The target is GL18713, from the pseudoobscura subgroup, and the sequence shown may be just one domain of it.

Target sequence: MDPFLNQPDTDYEDVEEWGEFVEVLPHNLLMPLKTGVLIDFVQEYYTLLDNPENRTRVAHFYKAKESLMTVEGLRLEGASQILETIQNLSFKKIHHIITVVDAQPTIDGGVLICVMGRLKIDDGPPFAFSQVFVLKAVGNSFFVENEIFRLSELKSP

Starting minibinder sequence: GPLRLRYEDEDITVYSLRVRGRPARLLIVYPVGDPDRYVAYIQFVRTGEAVEISRRLARRLVRRAER

Predicted complex (target, then binder):
Amino acid sequence: MDPFLNQPDTDYEDVEEWGEFVEVLPHNLLMPLKTGVLIDFVQEYYTLLDNPENRTRVAHFYKAKESLMTVEGLRLEGASQILETIQNLSFKKIHHIITVVDAQPTIDGGVLICVMGRLKIDDGPPFAFSQVFVLKAVGNSFFVENEIFRLSELKSP
Amino acid sequence: GPLRLRYEDEDITVYSLRVRGRPARLLIVYPVGDPDRYVAYIQFVRTGEAVEISRRLARRLVRRAER
Repeated sequence: MDPFLNQPDTDYEDVEEWGEFVEVLPHNLLMPLKTGVLIDFVQEYYTLLDNPENRTRVAHFYKAKESLMTVEGLRLEGASQILETIQNLSFKKIHHIITVVDAQPTIDGGVLICVMGRLKIDDGPPFAFSQVFVLKAVGNSFFVENEIFRLSELKSP
Repeated sequence: GPLRLRYEDEDITVYSLRVRGRPARLLIVYPVGDPDRYVAYIQFVRTGEAVEISRRLARRLVRRAER
């Protein structure tokens, strides 16, 4: 079992007690649309990155021209440069442990997301990281318009 | 551990689970100023369908997910 998974060991459990005693309300209308987008994005983004076989699929979050990413100060413009950099992580085992997610709506109907956690690469020690996203709304969907990734100067235990 | 998010004035804890084989999430939404009045939902991942559940069921699911 991978101890660095962001979810508990029982993430995929069959819950047979769901049955008739649960009050059913109109779906998706019980949660703001942006909250669902936030949860879906954060879970999918890091799940893809942490799985070497699916890592490059993260590219579907980026646009060819509009997406801008900065990784430790290195500016990457557009989906092609971003994907190339992700692919050049080569074959490292990467595991993100998310500790905090703060988010706000943007004035344009998107979401600003700040993620803090620890990043483990291969068998090395975990490093604290911060990662910021701006998700821009396009119709009923979104893409990552801006992204910043930074490792912390503070030692991680 | 569960995913913990803050969106606007709400804290949300997210657990992953399955309901009758379907991938789902348990969402526990804590309003600002009254965290004892949380509301719990099951959201199905593939459809986005979400339903409110009782606190009793939510507590049972949390204990299951934390083991």

None of these binders has been made or tested, so every structure and binding effect is a prediction.

Q: The first step pairs Arg18Val with Leu61Ala, replacing a binder residue in the second strand and one in the helix, neither in steady contact with the target. What happens?

A: This is a predicted loss, and the starting design remains the running best. The variant cannot be placed reliably on the target. Contacts do not explain this, though either replacement might unsettle the binder's own fold.

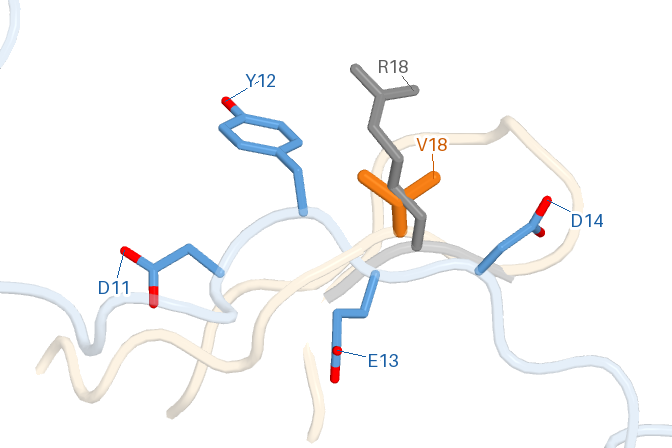
Arg18Val, overlaid on the earlier design's pose near target Asp11 to Asp14, with the old side chain gray, the new one orange and target residues blue. These views use one predicted model apiece and draw its polar contacts as dashes; the text counts only contacts that most of the models share.

Q: Binder Phe44, in the fourth strand, rests against target Trp18. What does Phe44Trp do?

A: Predicted binding is about the same, and the replacement is dropped. The larger ring finds no steady partner, and the binder shifts so that its Val19 and Ile42 also leave Trp18. That patch appears to contribute little here.

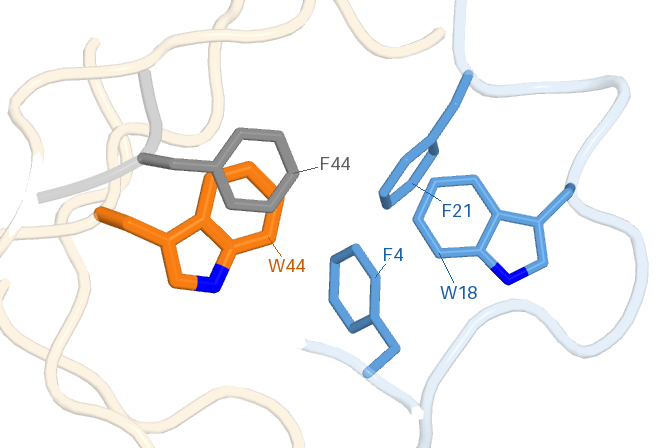
Phe44Trp with target Phe4, Trp18 and Phe21.

Q: What about Phe44Met together with Ala50Ser? Binder Phe44 meets target Trp18, while Ala50, in the fifth strand, grazes target Leu30.

A: The score hardly moves, so neither is kept. Met44 has no lasting contact, Ser50 brushes target Asn28, and binder Leu27 slips off target Met31. Again, the ring contact with Trp18 seems dispensable.

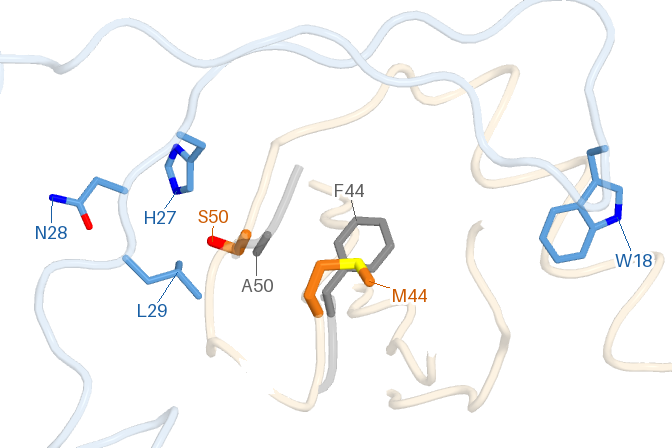
Ala50Ser and Phe44Met with target Trp18, His27, Asn28 and Leu29.

Q: Phe44Tyr adds a hydroxyl to that same binder ring beside target Trp18. How does it fare?

A: It comes out roughly level, and the starting design stays. The variant's placement is too uncertain to say what the tyrosine touches.

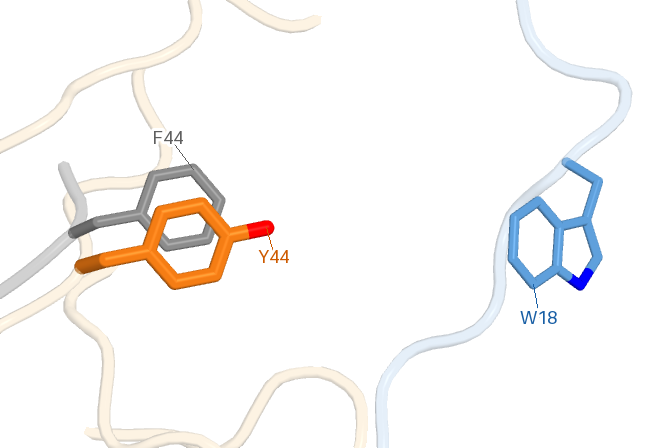
Phe44Tyr with target Trp18.

Q: Binder Leu3, in the first strand, lies against target Val42, Gln43 and Ile98. What follows from Leu3Ile, combined with Phe44Arg at the position facing target Trp18?

A: The modelled interface improves, and both enter the running best. Ile3 touches only Ile98, and Arg44 lies against Trp18. In the shifted pose, binder Arg4 gains a backbone hydrogen bond with target Thr99 and binder Ser16 bonds to target Gln43, although binder Leu5 leaves target Leu38 and binder Leu27 leaves target Ile39. Longer pairing between binder and target strands may be the benefit, but neither replacement can be credited alone.

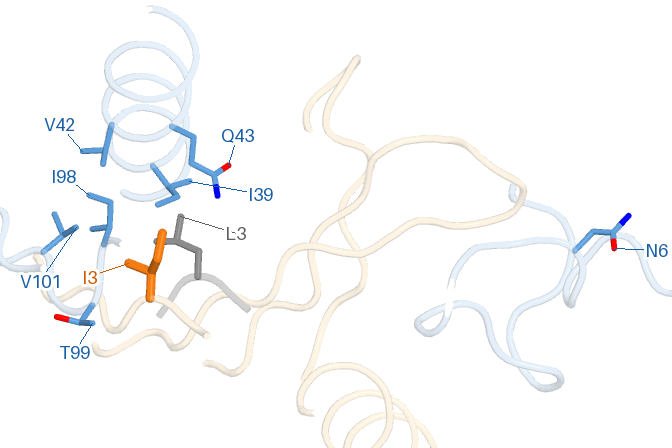
Leu3Ile with target residues including Val42, Gln43, Ile98 and Thr99.

Q: Binder Leu5, in the first strand, now touches target Thr35, Ile39 and Val101. Binder Ile42, in the fourth, began against target Trp18 and is still there. What do Leu5Phe and Ile42Tyr bring?

A: They bring a predicted gain, and both are carried forward. With the pose adjusted, Phe5 nestles among target Leu38, Ile39, Val42 and Val101, while Tyr42 only skims target Val15. The ring plausibly fills the hydrophobic groove between target helix and strand better than leucine, though this step cannot separate the two replacements.

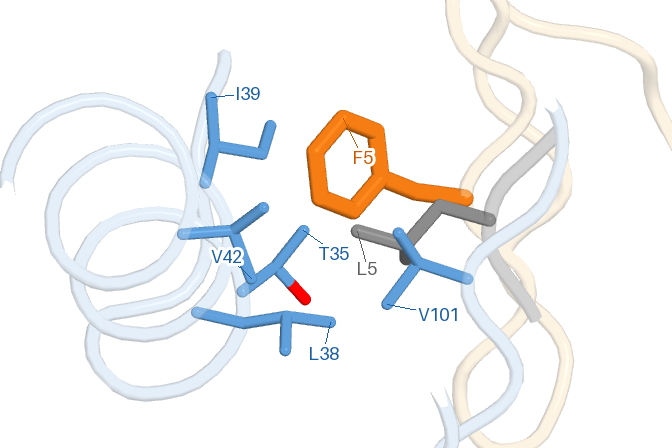
Leu5Phe with target Thr35, Leu38, Ile39, Val42 and Val101.

Q: Binder Val51, in the fifth strand, sits against target Val24. Does Val51Ile make a difference?

A: No appreciable change is predicted, and valine stays. The binder moves, bringing Ile51 to target His27 and letting binder Arg44 hydrogen-bond to the backbone of target Gly19. This looks like an exchange of contacts of similar worth.

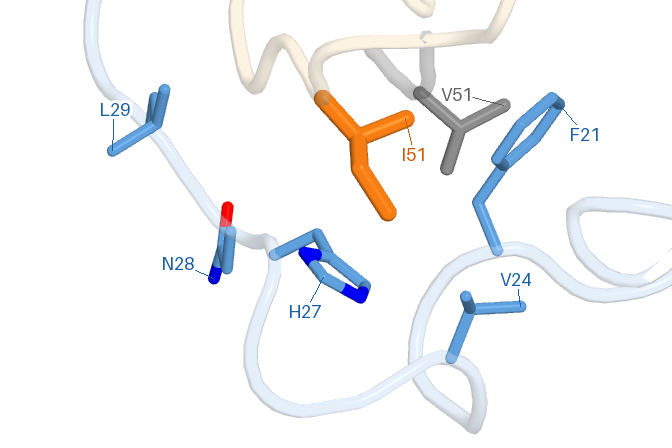
Val51Ile with target Phe21, Val24, His27, Asn28 and Leu29.

Q: Binder Arg25, in the third strand, leans on target Ile39, forms a salt bridge with Asp40 and hydrogen-bonds to Gln43. Binder Glu52, in the fifth, grazes target Val22 and Glu23. How do Arg25Ile and Glu52Met perform together?

A: The pair is predicted to impair binding severely and is discarded. Met52 reaches target Leu25, but Ile25 retains only a faint touch on Gln43. As the pose moves, binder Ser16 loses its bond to Gln43 and binder Glu10 leaves target Pro32. Isoleucine cannot supply arginine's charge or side-chain hydrogen bonds, which is the likely cause, although Glu52Met may share the blame.

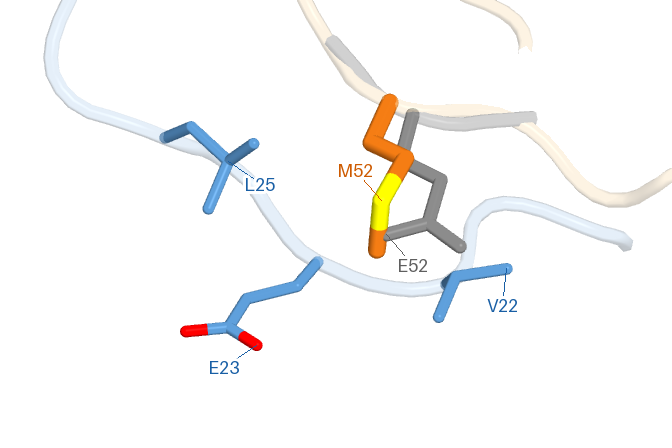
Glu52Met with target Val22, Glu23 and Leu25.

Q: Binder Tyr7, in the first strand, spans target Lys34, Leu38, Ala103, Gln104, Pro105 and Val111. What is the effect of Tyr7Gly?

A: The variant is inferior by the score, so tyrosine remains. Gly7 just brushes Ala103. The binder resettles, setting its Arg6 against target Val100 and its Ile12 against target Thr35, but losing contact with target Val24, Leu30 and Pro32. Removing the ring probably leaves a broad surface uncovered, and glycine may also loosen the strand.

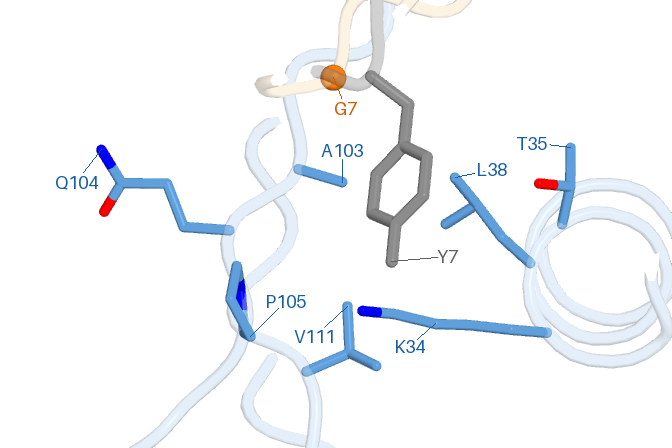
Tyr7Gly with target residues including Lys34, Leu38, Ala103 and Pro105.

Q: The backbone of binder Arg6, in the first strand, hydrogen-bonds to the backbone of target Val101 and Ala103. Where does Arg6Lys lead?

A: It is predicted to improve binding and joins the running best. Lys6 keeps those bonds and the positive charge. In the new pose, binder Glu8 and Asp9 form salt bridges with target Lys34, and binder Phe5 reaches target Thr35, while contacts with target Pro32 and Val24 lapse. The benefit seems indirect, since the lysine itself gains no partner.

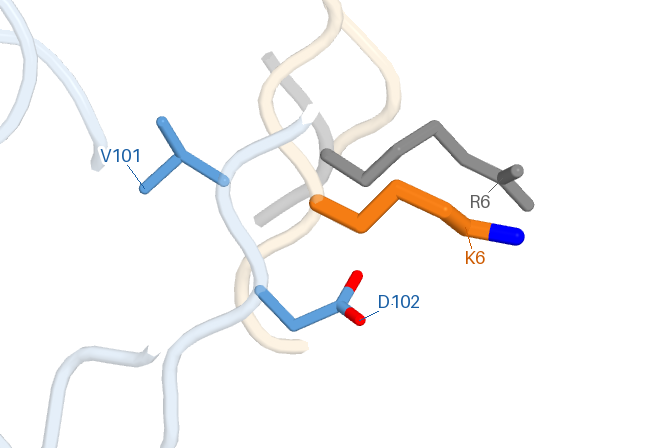
Arg6Lys with target Val101 and Asp102.

Q: Binder Lys6 now pairs through its backbone with target Val101 and Ala103. What happens with Lys6Val?

A: The result is a large predicted loss, and lysine stays. No dependable pose emerges, even though valine generally suits strands. A long, positive side chain may matter near target Asp102, but no steady salt bridge is modelled there to confirm it.

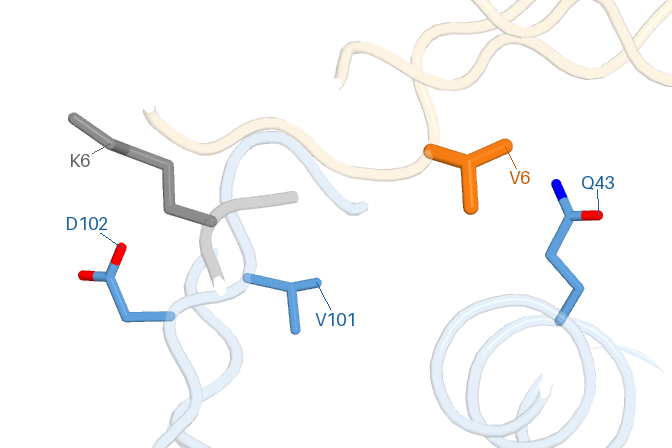
Lys6Val, overlaid on the earlier design's pose, with target Gln43, Val101 and Asp102.

Q: Binder Phe5 contacts target Thr35, Leu38, Ile39, Val42 and Val101. What does Phe5Val do in that groove?

A: The modelled interface deteriorates sharply, and phenylalanine is retained. Val5 reaches only Val101. The binder shifts, so that its Tyr7, Asp9 and Glu10 lose target Thr35, Lys34 and Leu33, respectively. Valine is probably too short to bridge to the target helix as leucine and phenylalanine do.

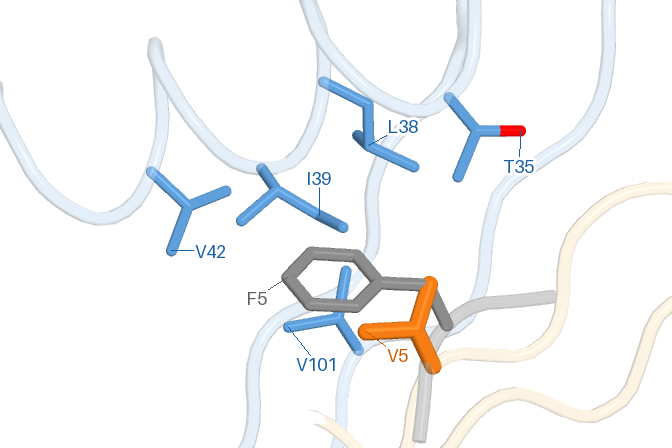
Phe5Val with target Thr35, Leu38, Ile39, Val42 and Val101.

Q: This step combines Lys6Val, at the binder position paired with target Val101 and Ala103, with Thr13Leu, at a second-strand position lacking steady target contact. What is the outcome?

A: It is far inferior by the score, and neither is adopted. The variant has no trustworthy placement. Lys6Val alone behaves the same way, so Thr13Leu offers no rescue and its own effect is unknown.

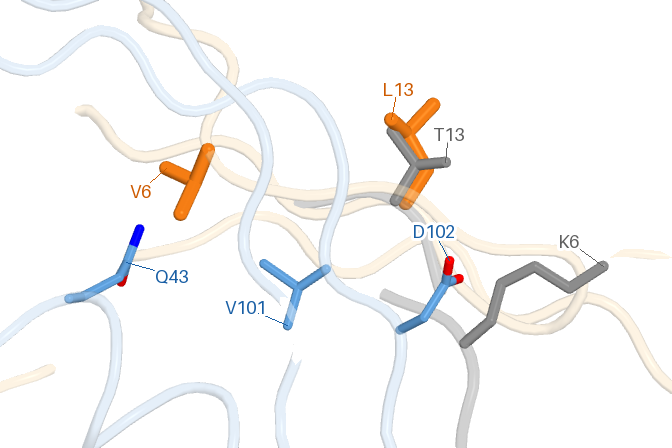
Lys6Val and Thr13Leu, overlaid on the earlier design's pose, with target Gln43, Val101 and Asp102.

Q: Lys6Ile changes that same strand-pairing position, and Leu57Ile changes a binder helix residue resting on target Trp18 and Phe21. How do they fare together?

A: A steep predicted loss rules the pair out, and the pose is again uncertain. Like valine, isoleucine removes the charge at position 6. However, it is also a poorer helix former than leucine, so position 57 could contribute.

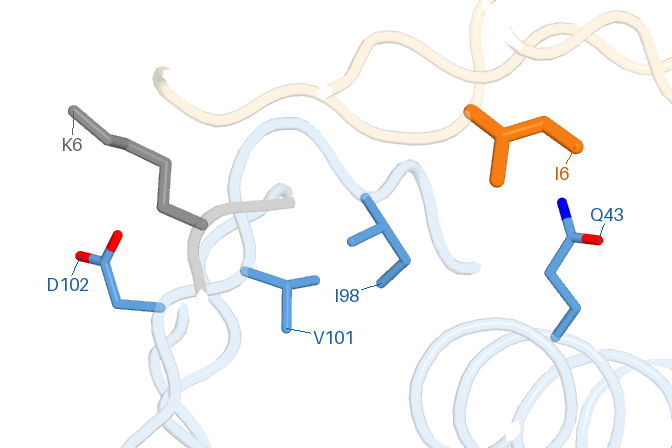
Lys6Ile, overlaid on the earlier design's pose, with target Gln43, Ile98, Val101 and Asp102.

Q: Binder Val19, in the second strand, touches target Val15. What comes of Val19Met?

A: Predicted binding is essentially unchanged, and valine stays. The longer methionine only grazes Val15, suggesting that there is no pocket here for it to fill.

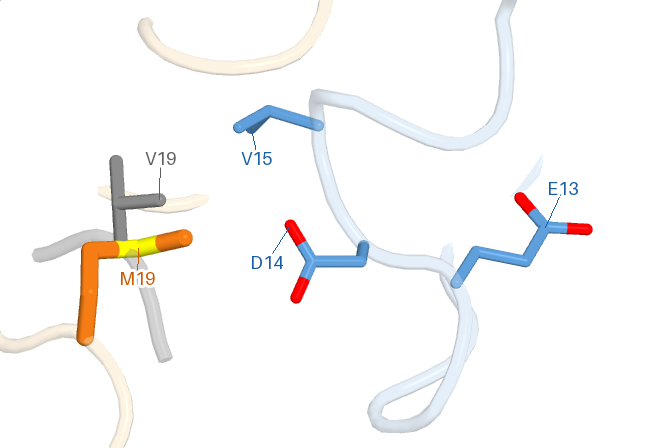
Val19Met with target Glu13, Asp14 and Val15.

Q: In the current running best, binder Val51 lies against target Leu25. What does Val51Ile do in this setting?

A: The two designs are about even by the score, so the running best stands. The pose shifts and Ile51 meets target Tyr12. Its changing partners suggest a loosely fitted part of the interface.

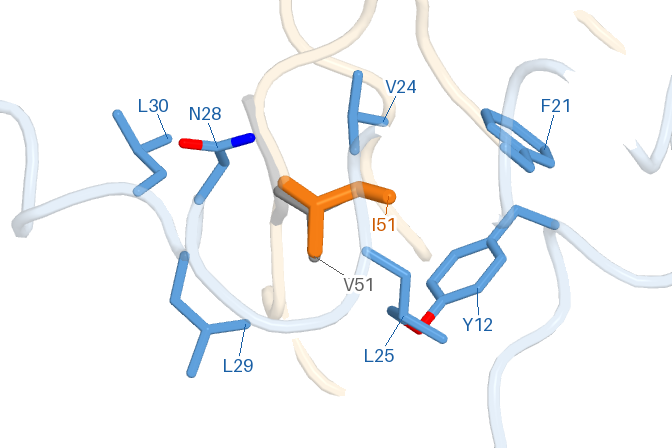
Val51Ile with target residues including Tyr12, Phe21, Val24 and Leu25.

Q: Binder Lys6 pairs with target Val101 and Ala103, while binder Arg44 no longer has a steady target contact. What do Lys6Met and Arg44His do?

A: They are predicted to impair binding greatly, and both are dropped. The variant's position on the target is unresolved. Methionine is long and unbranched, so lost charge fits the results at position 6 better than branching does, though Arg44His may also play a part.

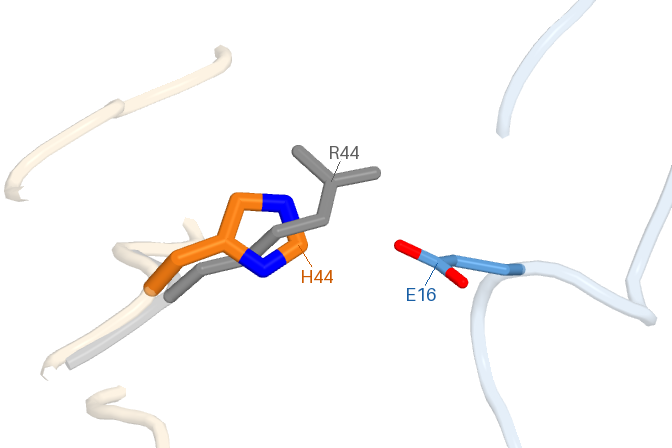
Arg44His, overlaid on the earlier design's pose, with target Glu16.

The best design overall carries Leu3Ile, Leu5Phe, Arg6Lys, Ile42Tyr and Phe44Arg. It is far superior to the start by the score, and its interface is modelled with confidence.

Final sequence: GPIRFKYEDEDITVYSLRVRGRPARLLIVYPVGDPDRYVAYYQRVRTGEAVEISRRLARRLVRRAER

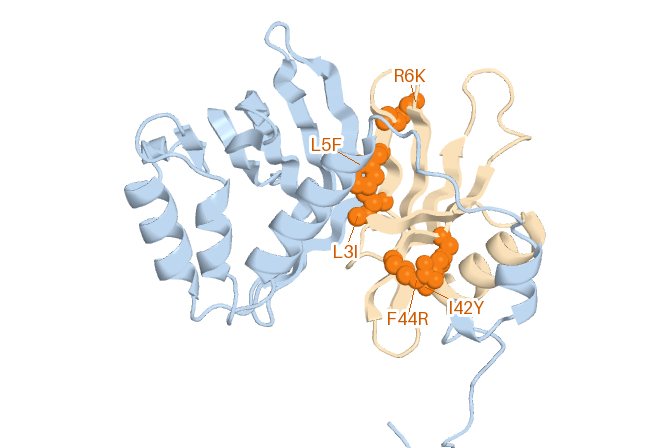
The whole final complex, with the target pale blue, the binder pale orange and side chains that differ from the start as orange spheres.

The predictions favor a binder strand that pairs through the backbone of positions 4 and 6 with target Thr99, Val101 and Ala103. Along that strand, they favor a bulky hydrophobic residue such as phenylalanine at 5, filling the groove by target Leu38, Ile39 and Val42, and tyrosine at 7, reaching from target Lys34 to Pro105. Position 6 appears to want a positive side chain, with lysine ahead of arginine.

Polar contacts surround this core in the best model. Acidic binder residues at 8 and 9 meet target Lys34, binder Glu10 bonds to target Lys34 and Thr35, and binder Arg25 engages target Asp40 and Gln43, with binder Ser16 also bonding to Gln43. Binder positions 19, 44 and 51 show little preference among the single replacements tried. The predictions argue against small residues at 5 or 7, against hydrophobic residues at 6 and, less directly, against giving up the arginine at 25.